Designing a minibinder for a PilZ domain protein from Lysobacter

The surface covered by this 81-residue minibinder consisted mostly of beta strands, with loops around the edges. It belonged to a PilZ domain-containing protein from Lysobacter, and the sequence used may represent just one domain of that protein.

Target sequence: MTTEGNETGGRRAPRQAVDVLVPVVNAMTQRAMGLTRDISRGGMKMQVVEPLVDQALYQVRMELPMGEGRLPVEAGAQVVRQQREPDGAVLVGLRFVHLETAHRERLGDWLLASGVDAGTS

Starting binder sequence: QKSEEEKSIISLVKRIIKKLEKEPPEDVKFNAESYYEFFKDIGLVPESFEELKKKVEKMEPEEVKKELIKVLKEILKKLEQ

This is the structural model for those sequences.
Amino acid sequence: MTTEGNETGGRRAPRQAVDVLVPVVNAMTQRAMGLTRDISRGGMKMQVVEPLVDQALYQVRMELPMGEGRLPVEAGAQVVRQQREPDGAVLVGLRFVHLETAHRERLGDWLLASGVDAGTS
Amino acid sequence: QKSEEEKSIISLVKRIIKKLEKEPPEDVKFNAESYYEFFKDIGLVPESFEELKKKVEKMEPEEVKKELIKVLKEILKKLEQ
Repeated sequence: MTTEGNETGGRRAPRQAVDVLVPVVNAMTQRAMGLTRDISRGGMKMQVVEPLVDQALYQVRMELPMGEGRLPVEAGAQVVRQQREPDGAVLVGLRFVHLETAHRERLGDWLLASGVDAGTS
Repeated sequence: QKSEEEKSIISLVKRIIKKLEKEPPEDVKFNAESYYEFFKDIGLVPESFEELKKKVEKMEPEEVKKELIKVLKEILKKLEQ
């Protein structure tokens, strides 16, 4: 198998990412990591205050705005991509590798609400 | 002369300002504390931001949006000098 047998999963996920600016905290150090560019079921893109270690695992925490409240989401995330832009921005792609059930459900609820608000399904 | 760290922070502040300009005022007011905490964590809270934080709950959302953007532009100007 030259590719993962799960190409179907990737193709079945249009409109998976929500453009959103949410502060992200390193849950192990309690320090600010950066601000999201987008969030999807499987990961996020983040503009970070300082470069992260390529391929490293981070425990991240964020509060997703929903209605009048905020949904706390914590995840283990792996740096899979990192680029420094000419203007100094450091952009990081992270893949979620661990979410406890409650946090996965909150993320899913948030994504669904965000997609419904965009007028597509 | 800007260090790499300063350039990264300048980019982040510019992005926040652009995002706030597009956000509905109600969302800006709702999220104002989160923005304050972010800037506090990175050590960039001028007195004007502290003053805004003290009165934000009593302000109308449109006023909060205008004042928060003004404070962030003040921060940006100091970073870019």

The site mixed nonpolar target residues, such as Leu21, Leu35 and Val49, with polar ones, such as Arg37, Gln47 and Arg70. The binder laid its first and second helices across them. Each mutant was made from the running best, initially the starting design, and compared with it. All structures and changes in binding came from computation, and none was measured.

The first mutant put asparagine in place of the binder's Ile16 and methionine in place of Phe38. Ile16, on the first helix, had rested against the target's Leu35, while Phe38, on the second, had covered target residues Ala32, Gly34, Leu35 and Val49. Predicted binding was greatly reduced, and no reliable bound arrangement emerged. Disturbed nonpolar packing around the target's Leu35 was a plausible cause, though neither mutation could be blamed alone.

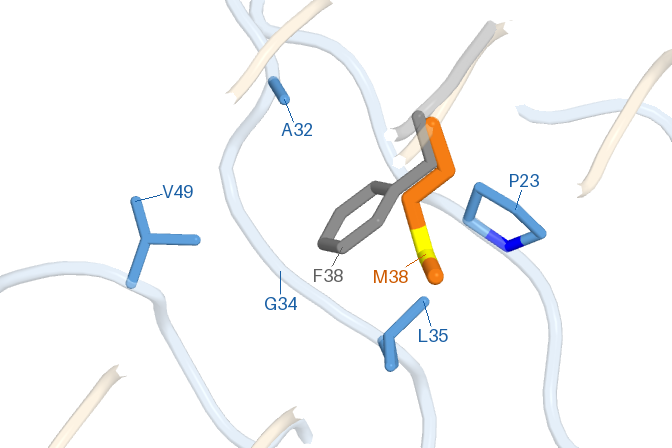
Methionine (orange) in place of Phe38 (gray), laid onto the earlier design's pose, with target residues including Ala32, Leu35 and Val49 in blue. Here and below, any dashes link polar atoms that lie close in one sampled model; the discussion ignores those that don't recur across predictions.

Next came valine in place of Ile42, a second-helix residue that only grazed the target's Ala32 and Val49. This mutant was a poorer predicted binder and could not be placed on the target with confidence. Such light contacts did not readily explain the cost of removing a single carbon.

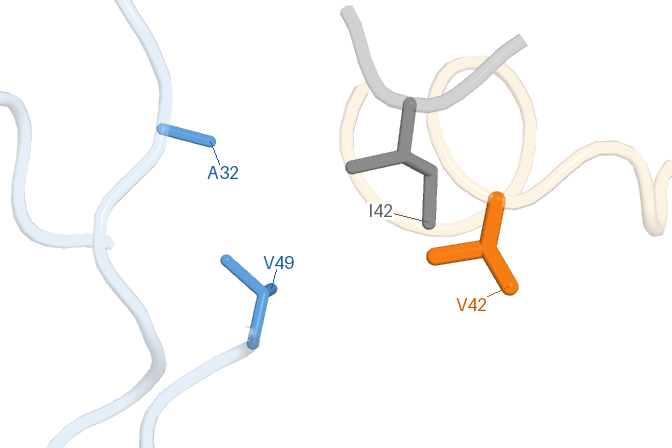
Valine in place of Ile42, with the target's Ala32 and Val49.

Phenylalanine in place of Arg15 was then paired with leucine in place of Phe38. Arg15 had lain against the target's Leu21 and the similarly charged Arg37, and had hydrogen-bonded to the target backbone at Thr36. Phe38 had occupied the patch around the target's Leu35. The predicted effect was negative, and the binding position became uncertain. Any relief from charge repulsion may have been outweighed by losing arginine's hydrogen bond, the ring at position 38, or both.

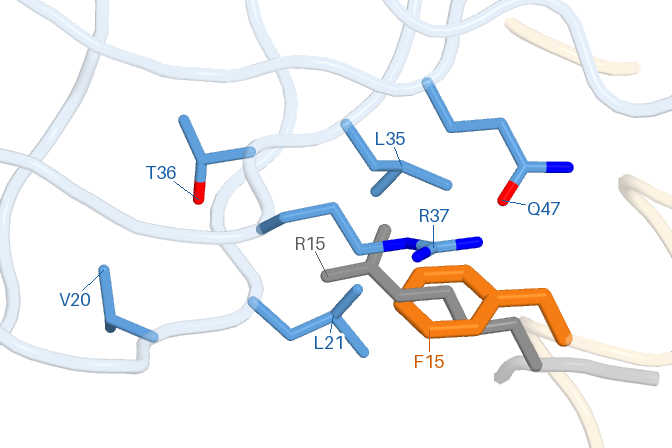
Phenylalanine in place of Arg15, near the target's Leu21, Thr36, Arg37 and Gln47.

Glycine in place of Phe38 changed only the residue lying over the target's Ala32, Gly34, Leu35 and Val49. It was computed to be strongly unfavorable, leaving no well-defined complex. Because the target's Gly34 has no side chain, it probably offered room for a broad ring to lie flat. Glycine in the binder would leave that space empty and could also loosen the helix.

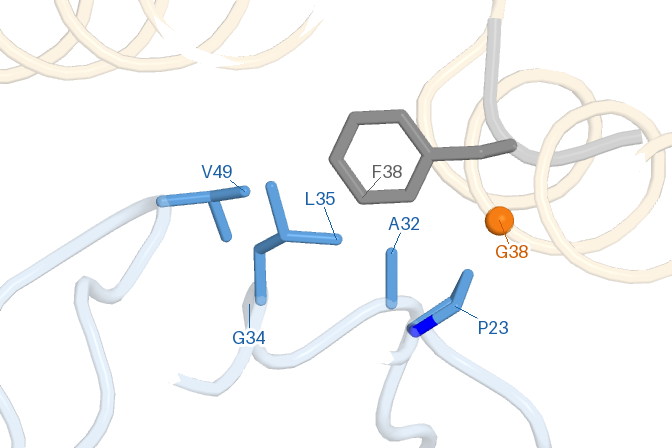
Glycine in place of Phe38, facing the target's Pro23, Ala32, Gly34, Leu35 and Val49.

On the first helix, glutamine in place of Ser11 arrived with proline in place of Leu12. The serine had hydrogen-bonded to the target's Gln47 and touched its Ala89, and the leucine had nestled among target residues Leu35, Gln47 and Val49. The pair was predicted to diminish binding sharply, with no dependable placement of the binder. Proline lacks the backbone hydrogen that a helix relies on, making it a natural suspect, but the glutamine may have contributed too.

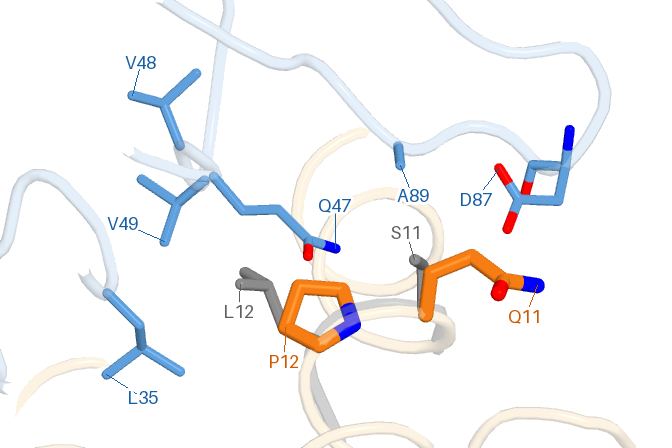
Glutamine in place of Ser11 and proline in place of Leu12, laid onto the earlier pose beside the target's Leu35, Gln47, Val49 and Ala89.

Another mutant carried tryptophan in place of Phe30, which had leaned on the target's Glu68, Gly69 and Arg70 and used its own backbone to hydrogen-bond with that arginine. It was a far poorer predicted binder, with no convincing bound structure. The larger ring system may have been too bulky for this edge of the site.

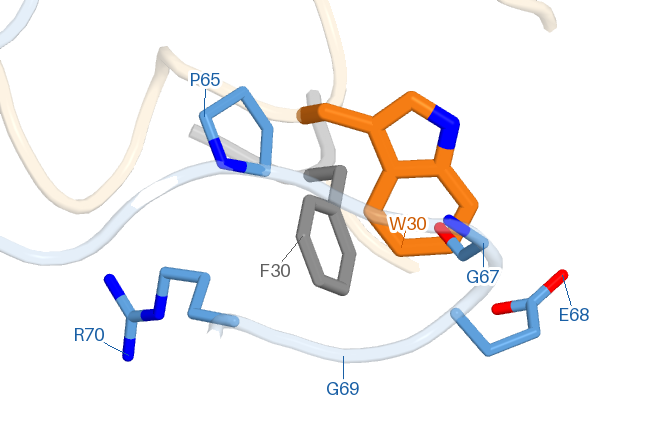
Tryptophan in place of Phe30, beside the target's Pro65, Glu68, Gly69 and Arg70.

Phenylalanine in place of Arg15 appeared again, now with alanine in place of Phe38. The arginine had reached the target's Leu21, Thr36 and Arg37, and the original ring had covered the patch around its Gly34 and Leu35. The predicted effect was strongly negative, and the complex was again poorly defined. The earlier pair differed only in having leucine at position 38 and had suffered less, suggesting that nonpolar bulk mattered there.

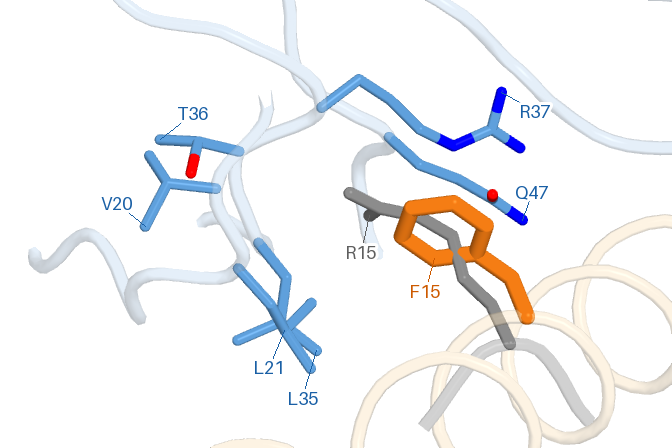
Phenylalanine in place of Arg15, with the target's Leu21, Leu35, Thr36 and Arg37.

Asparagine in place of Ser34 altered a second-helix residue that just brushed the target's Arg70. Predicted binding was reduced, and the binder's position was uncertain. So faint an original contact offered little explanation, although asparagine is generally a poor helix former.

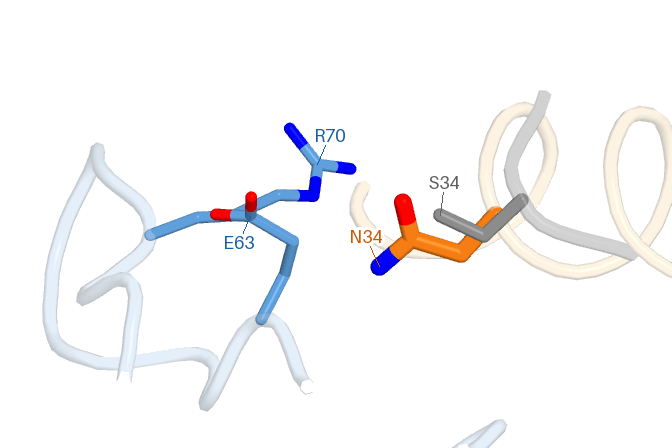
Asparagine in place of Ser34, near the target's Glu63 and Arg70.

Proline then went in place of Ile42, at the fringe of the target's Ala32 and Val49. The mutation was computed to be unfavorable and gave no trustworthy complex. Since valine had also fared poorly, the full isoleucine side chain may have helped support this part of the binder.

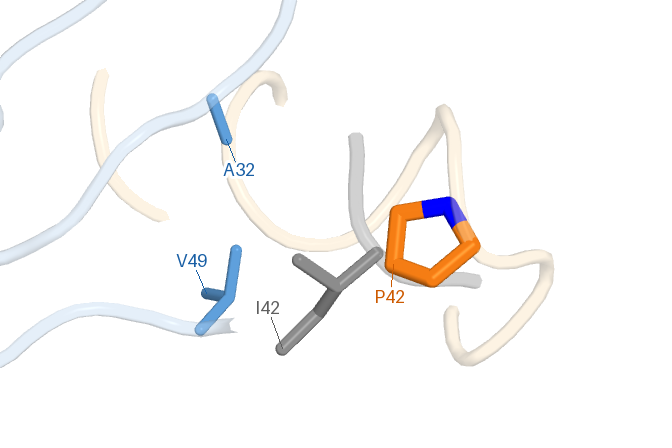
Proline in place of Ile42, with the target's Ala32 and Val49.

Valine in place of Phe30 exchanged the ring that lay along the target's Glu68, Gly69 and Arg70 for a short, branched side chain. Predicted binding was improved, and this mutant became the running best. Val30 kept contact with the target's Glu68, while the binder's Tyr35 came to rest on the target's Leu21. Taken with the tryptophan result, this suggested that less bulk at position 30 let the second helix settle more comfortably, even without the backbone hydrogen bond.

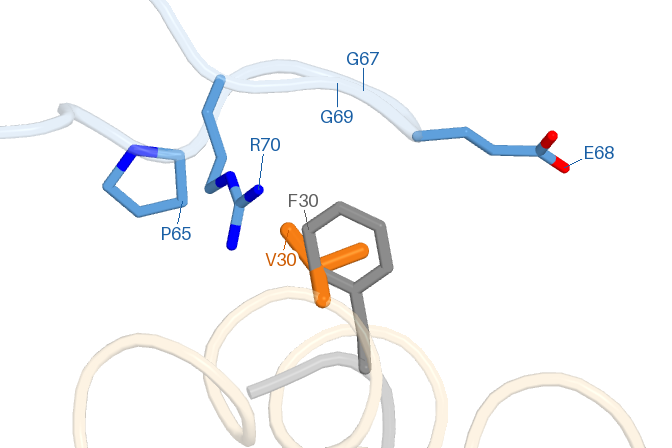
Valine in place of Phe30, beside the target's Pro65, Glu68, Gly69 and Arg70.

With Val30 carried forward, the next mutant had arginine in place of Ser11 and glutamate in place of Arg15. In the running best, Ser11 hydrogen-bonded to the target's Gln47 and Asp87, while Arg15 lay against the target's Arg37 and Gln47 and formed a salt bridge with its Asp87. The combination was predicted to diminish binding greatly, and no clear binding position remained. Glutamate could have repelled that aspartate, and arginine may not have fitted the serine's space, but their effects could not be separated.

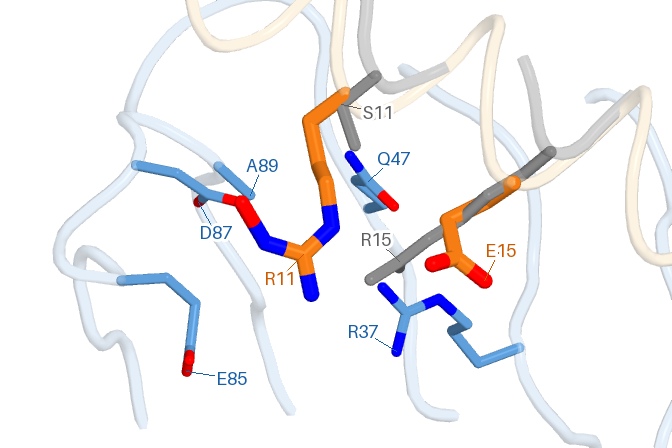
Arginine in place of Ser11 and glutamate in place of Arg15, among the target's Arg37, Gln47, Asp87 and Ala89.

Glutamate in place of Ser11 was tried alone, again replacing the hydroxyl that bonded to the target's Gln47 and Asp87. The result was a much poorer predicted binder that lacked a reliable bound structure. A negative charge near that aspartate was one possible cause. Length may have been the broader problem, since neutral, positive and negative replacements at position 11 had all appeared in strongly disfavored mutants.

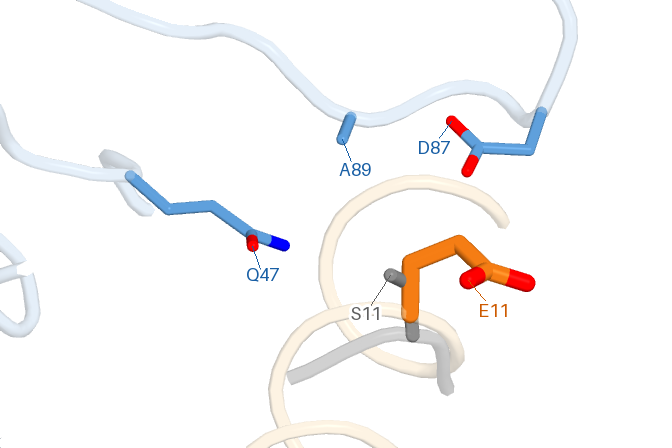
Glutamate in place of Ser11, facing the target's Gln47, Asp87 and Ala89.

Glutamine in place of Glu6 came together with isoleucine in place of Ser8. Glu6 had no consistent contact with the target, and Ser8 only skimmed a stretch that included the target's Val48, Val49 and Val90. These mutations were predicted to boost binding greatly, and both joined the running best. Ile8 settled against the target's Val49, Pro51 and Val90, whereas Gln6 still had no regular partner. The binder's Arg15 also gained a hydrogen bond to the target backbone at Leu35, and the binder's Glu5 no longer sat near the target's like-charged Glu50. Covering a nonpolar patch with isoleucine was the likeliest explanation, though neither mutation was tested alone.

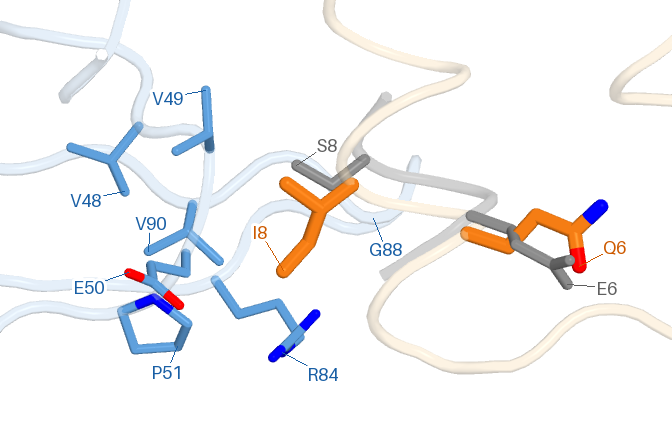
Isoleucine in place of Ser8 and glutamine in place of Glu6, with the target's Val49, Glu50, Pro51, Arg84 and Val90.

The following mutant put glutamine in place of Tyr35, which at this stage made only glancing contact with the target's Leu21. Its predicted effect was large and negative. Gln35 kept that faint contact, but the binder's Ser34 lost a hydrogen bond to the target's Arg70. These changes hardly accounted for the size of the effect, so the ring may also have helped position the second helix.

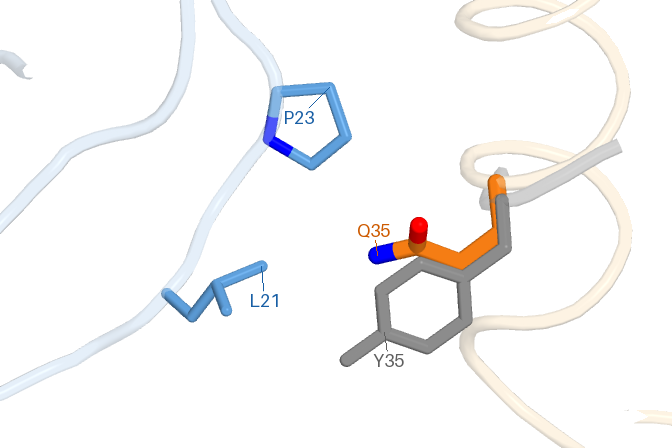
Glutamine in place of Tyr35, near the target's Leu21 and Pro23.

Glycine in place of Lys19 removed a first-helix side chain that had lain on the target's Leu21. This was a better predicted binder and took over as the running best. Gly19 scarcely reached that leucine, but the binder's Ser11 gained hydrogen bonds from its backbone to the target's Gln47, and to the backbone of the target's Ala89. Arg15 shifted onto the target's Gln47, giving up its contact with Leu21 and its bonds to the target backbone at Leu35 and Thr36. Removing the long lysine perhaps allowed the helix to reseat itself.

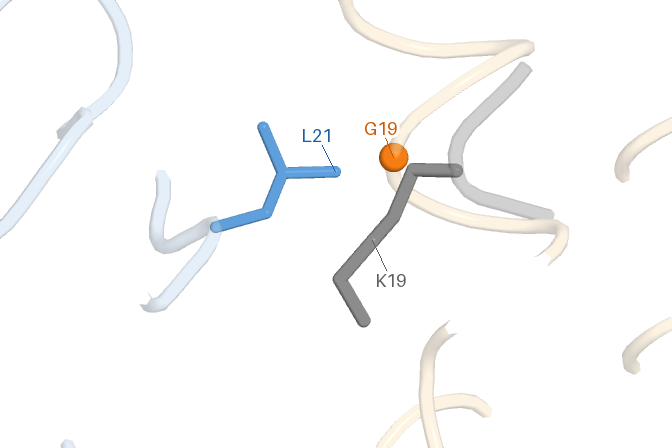
Glycine in place of Lys19, beside the target's Leu21.

Proline was next put in place of Ser34, which by now rested on the target's Pro23. The mutation was computed to be unfavorable. Pro34 touched the target's Arg70 instead, and although the binder's Arg15 regained some earlier contacts, its Asn31 lost a hydrogen bond to the target backbone at Glu63. Binder residues Tyr35 and Ile9 also came away from the target's Leu35 and Val49, respectively. Like asparagine before it, proline may have unsettled the second helix.

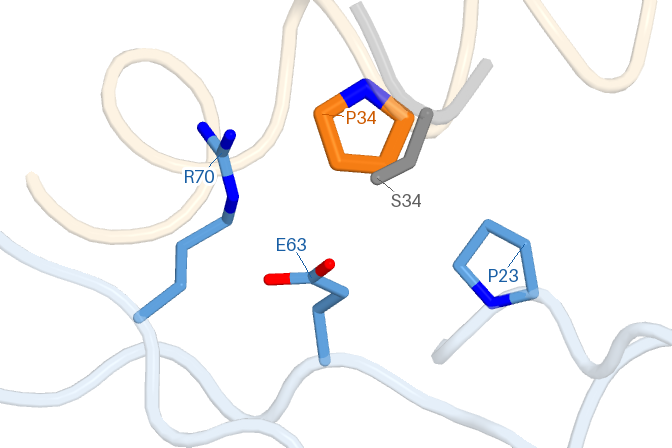
Proline in place of Ser34, with the target's Pro23, Glu63 and Arg70.

Histidine in place of Ile8 changed the residue sitting among the target's Val49, Pro51, Arg84 and Val90. Predicted binding was sharply reduced. His8 still touched the target's Val90 and hydrogen-bonded to its backbone at Gly88, but the other packing disappeared. So did the salt bridge from the binder's Glu4 to the target's Arg84, along with contacts from binder residues Ile9 and Ser11. A polar ring apparently could not stand in for a branched hydrocarbon here, even with a new hydrogen bond.

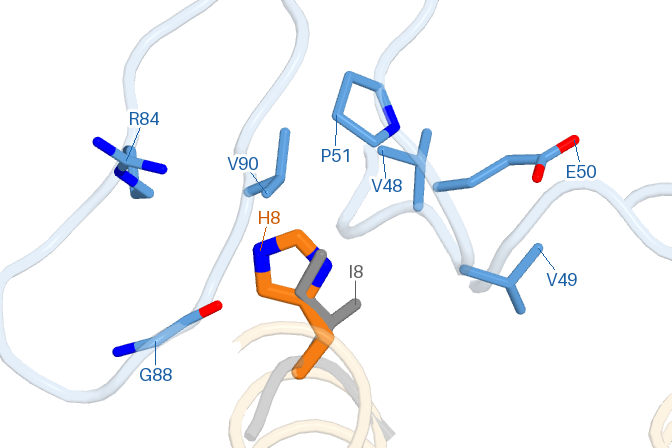
Histidine in place of Ile8, among the target's Val49, Pro51, Arg84, Gly88 and Val90.

Histidine was also tried in place of Asp27, a second-helix residue touching the target's Pro65. Predicted binding was essentially unchanged, and the running best kept its aspartate. His27 met the same proline, suggesting that this contact did not depend on a negative charge.

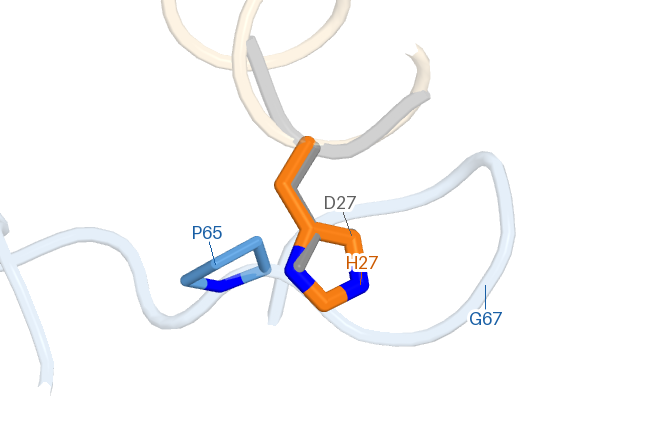
Histidine in place of Asp27, near the target's Pro65 and Gly67.

The best design overall carried glutamine in place of Glu6, isoleucine in place of Ser8, glycine in place of Lys19 and valine in place of Phe30. It was a far better predicted binder than the starting design, and its interface was modelled with confidence.

Final binder sequence: QKSEEQKIIISLVKRIIKGLEKEPPEDVKVNAESYYEFFKDIGLVPESFEELKKKVEKMEPEEVKKELIKVLKEILKKLEQ

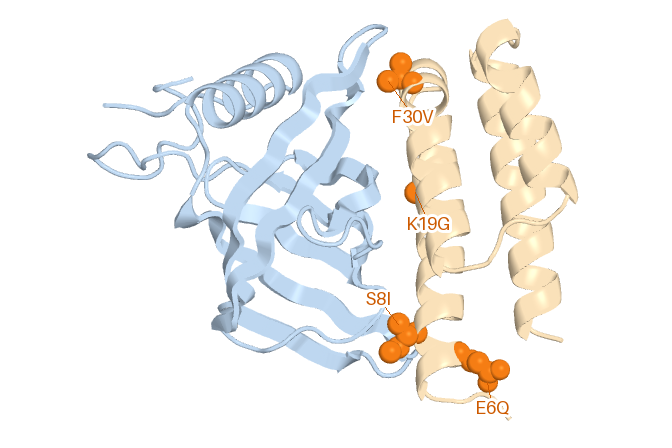
The whole final complex, with the target in pale blue, the binder in pale orange and the side chains that differ from the start as orange spheres.

Against this target, the predictions favored broad nonpolar coverage of the strands. On the binder's first helix, that meant a branched hydrophobic residue at position 8 against the target's Val49, Pro51 and Val90, with binder residues Leu12 and Ile16 over the target's Leu35. On the second helix, it meant aromatic rings: Phe38 over the target's Gly34 and its neighbors, and Tyr35, which in the final model met the target's Leu21, Pro23 and Leu35. Around that core, the favored design kept a small hydrogen-bonding serine at position 11 and an arginine at 15, both beside the target's Gln47. The binder's Glu4 and Asp41 formed salt bridges to the target's Arg84 and Arg31, though neither was tested by mutation.

The predictions also favored less bulk at binder positions 19 and 30, preferred keeping Ser34 and Ile42, and tolerated histidine at 27. They argued against prolines in the contacting helices, long side chains at 11, polar residues at 8, a larger ring at 30, and removing the rings at 35 and 38.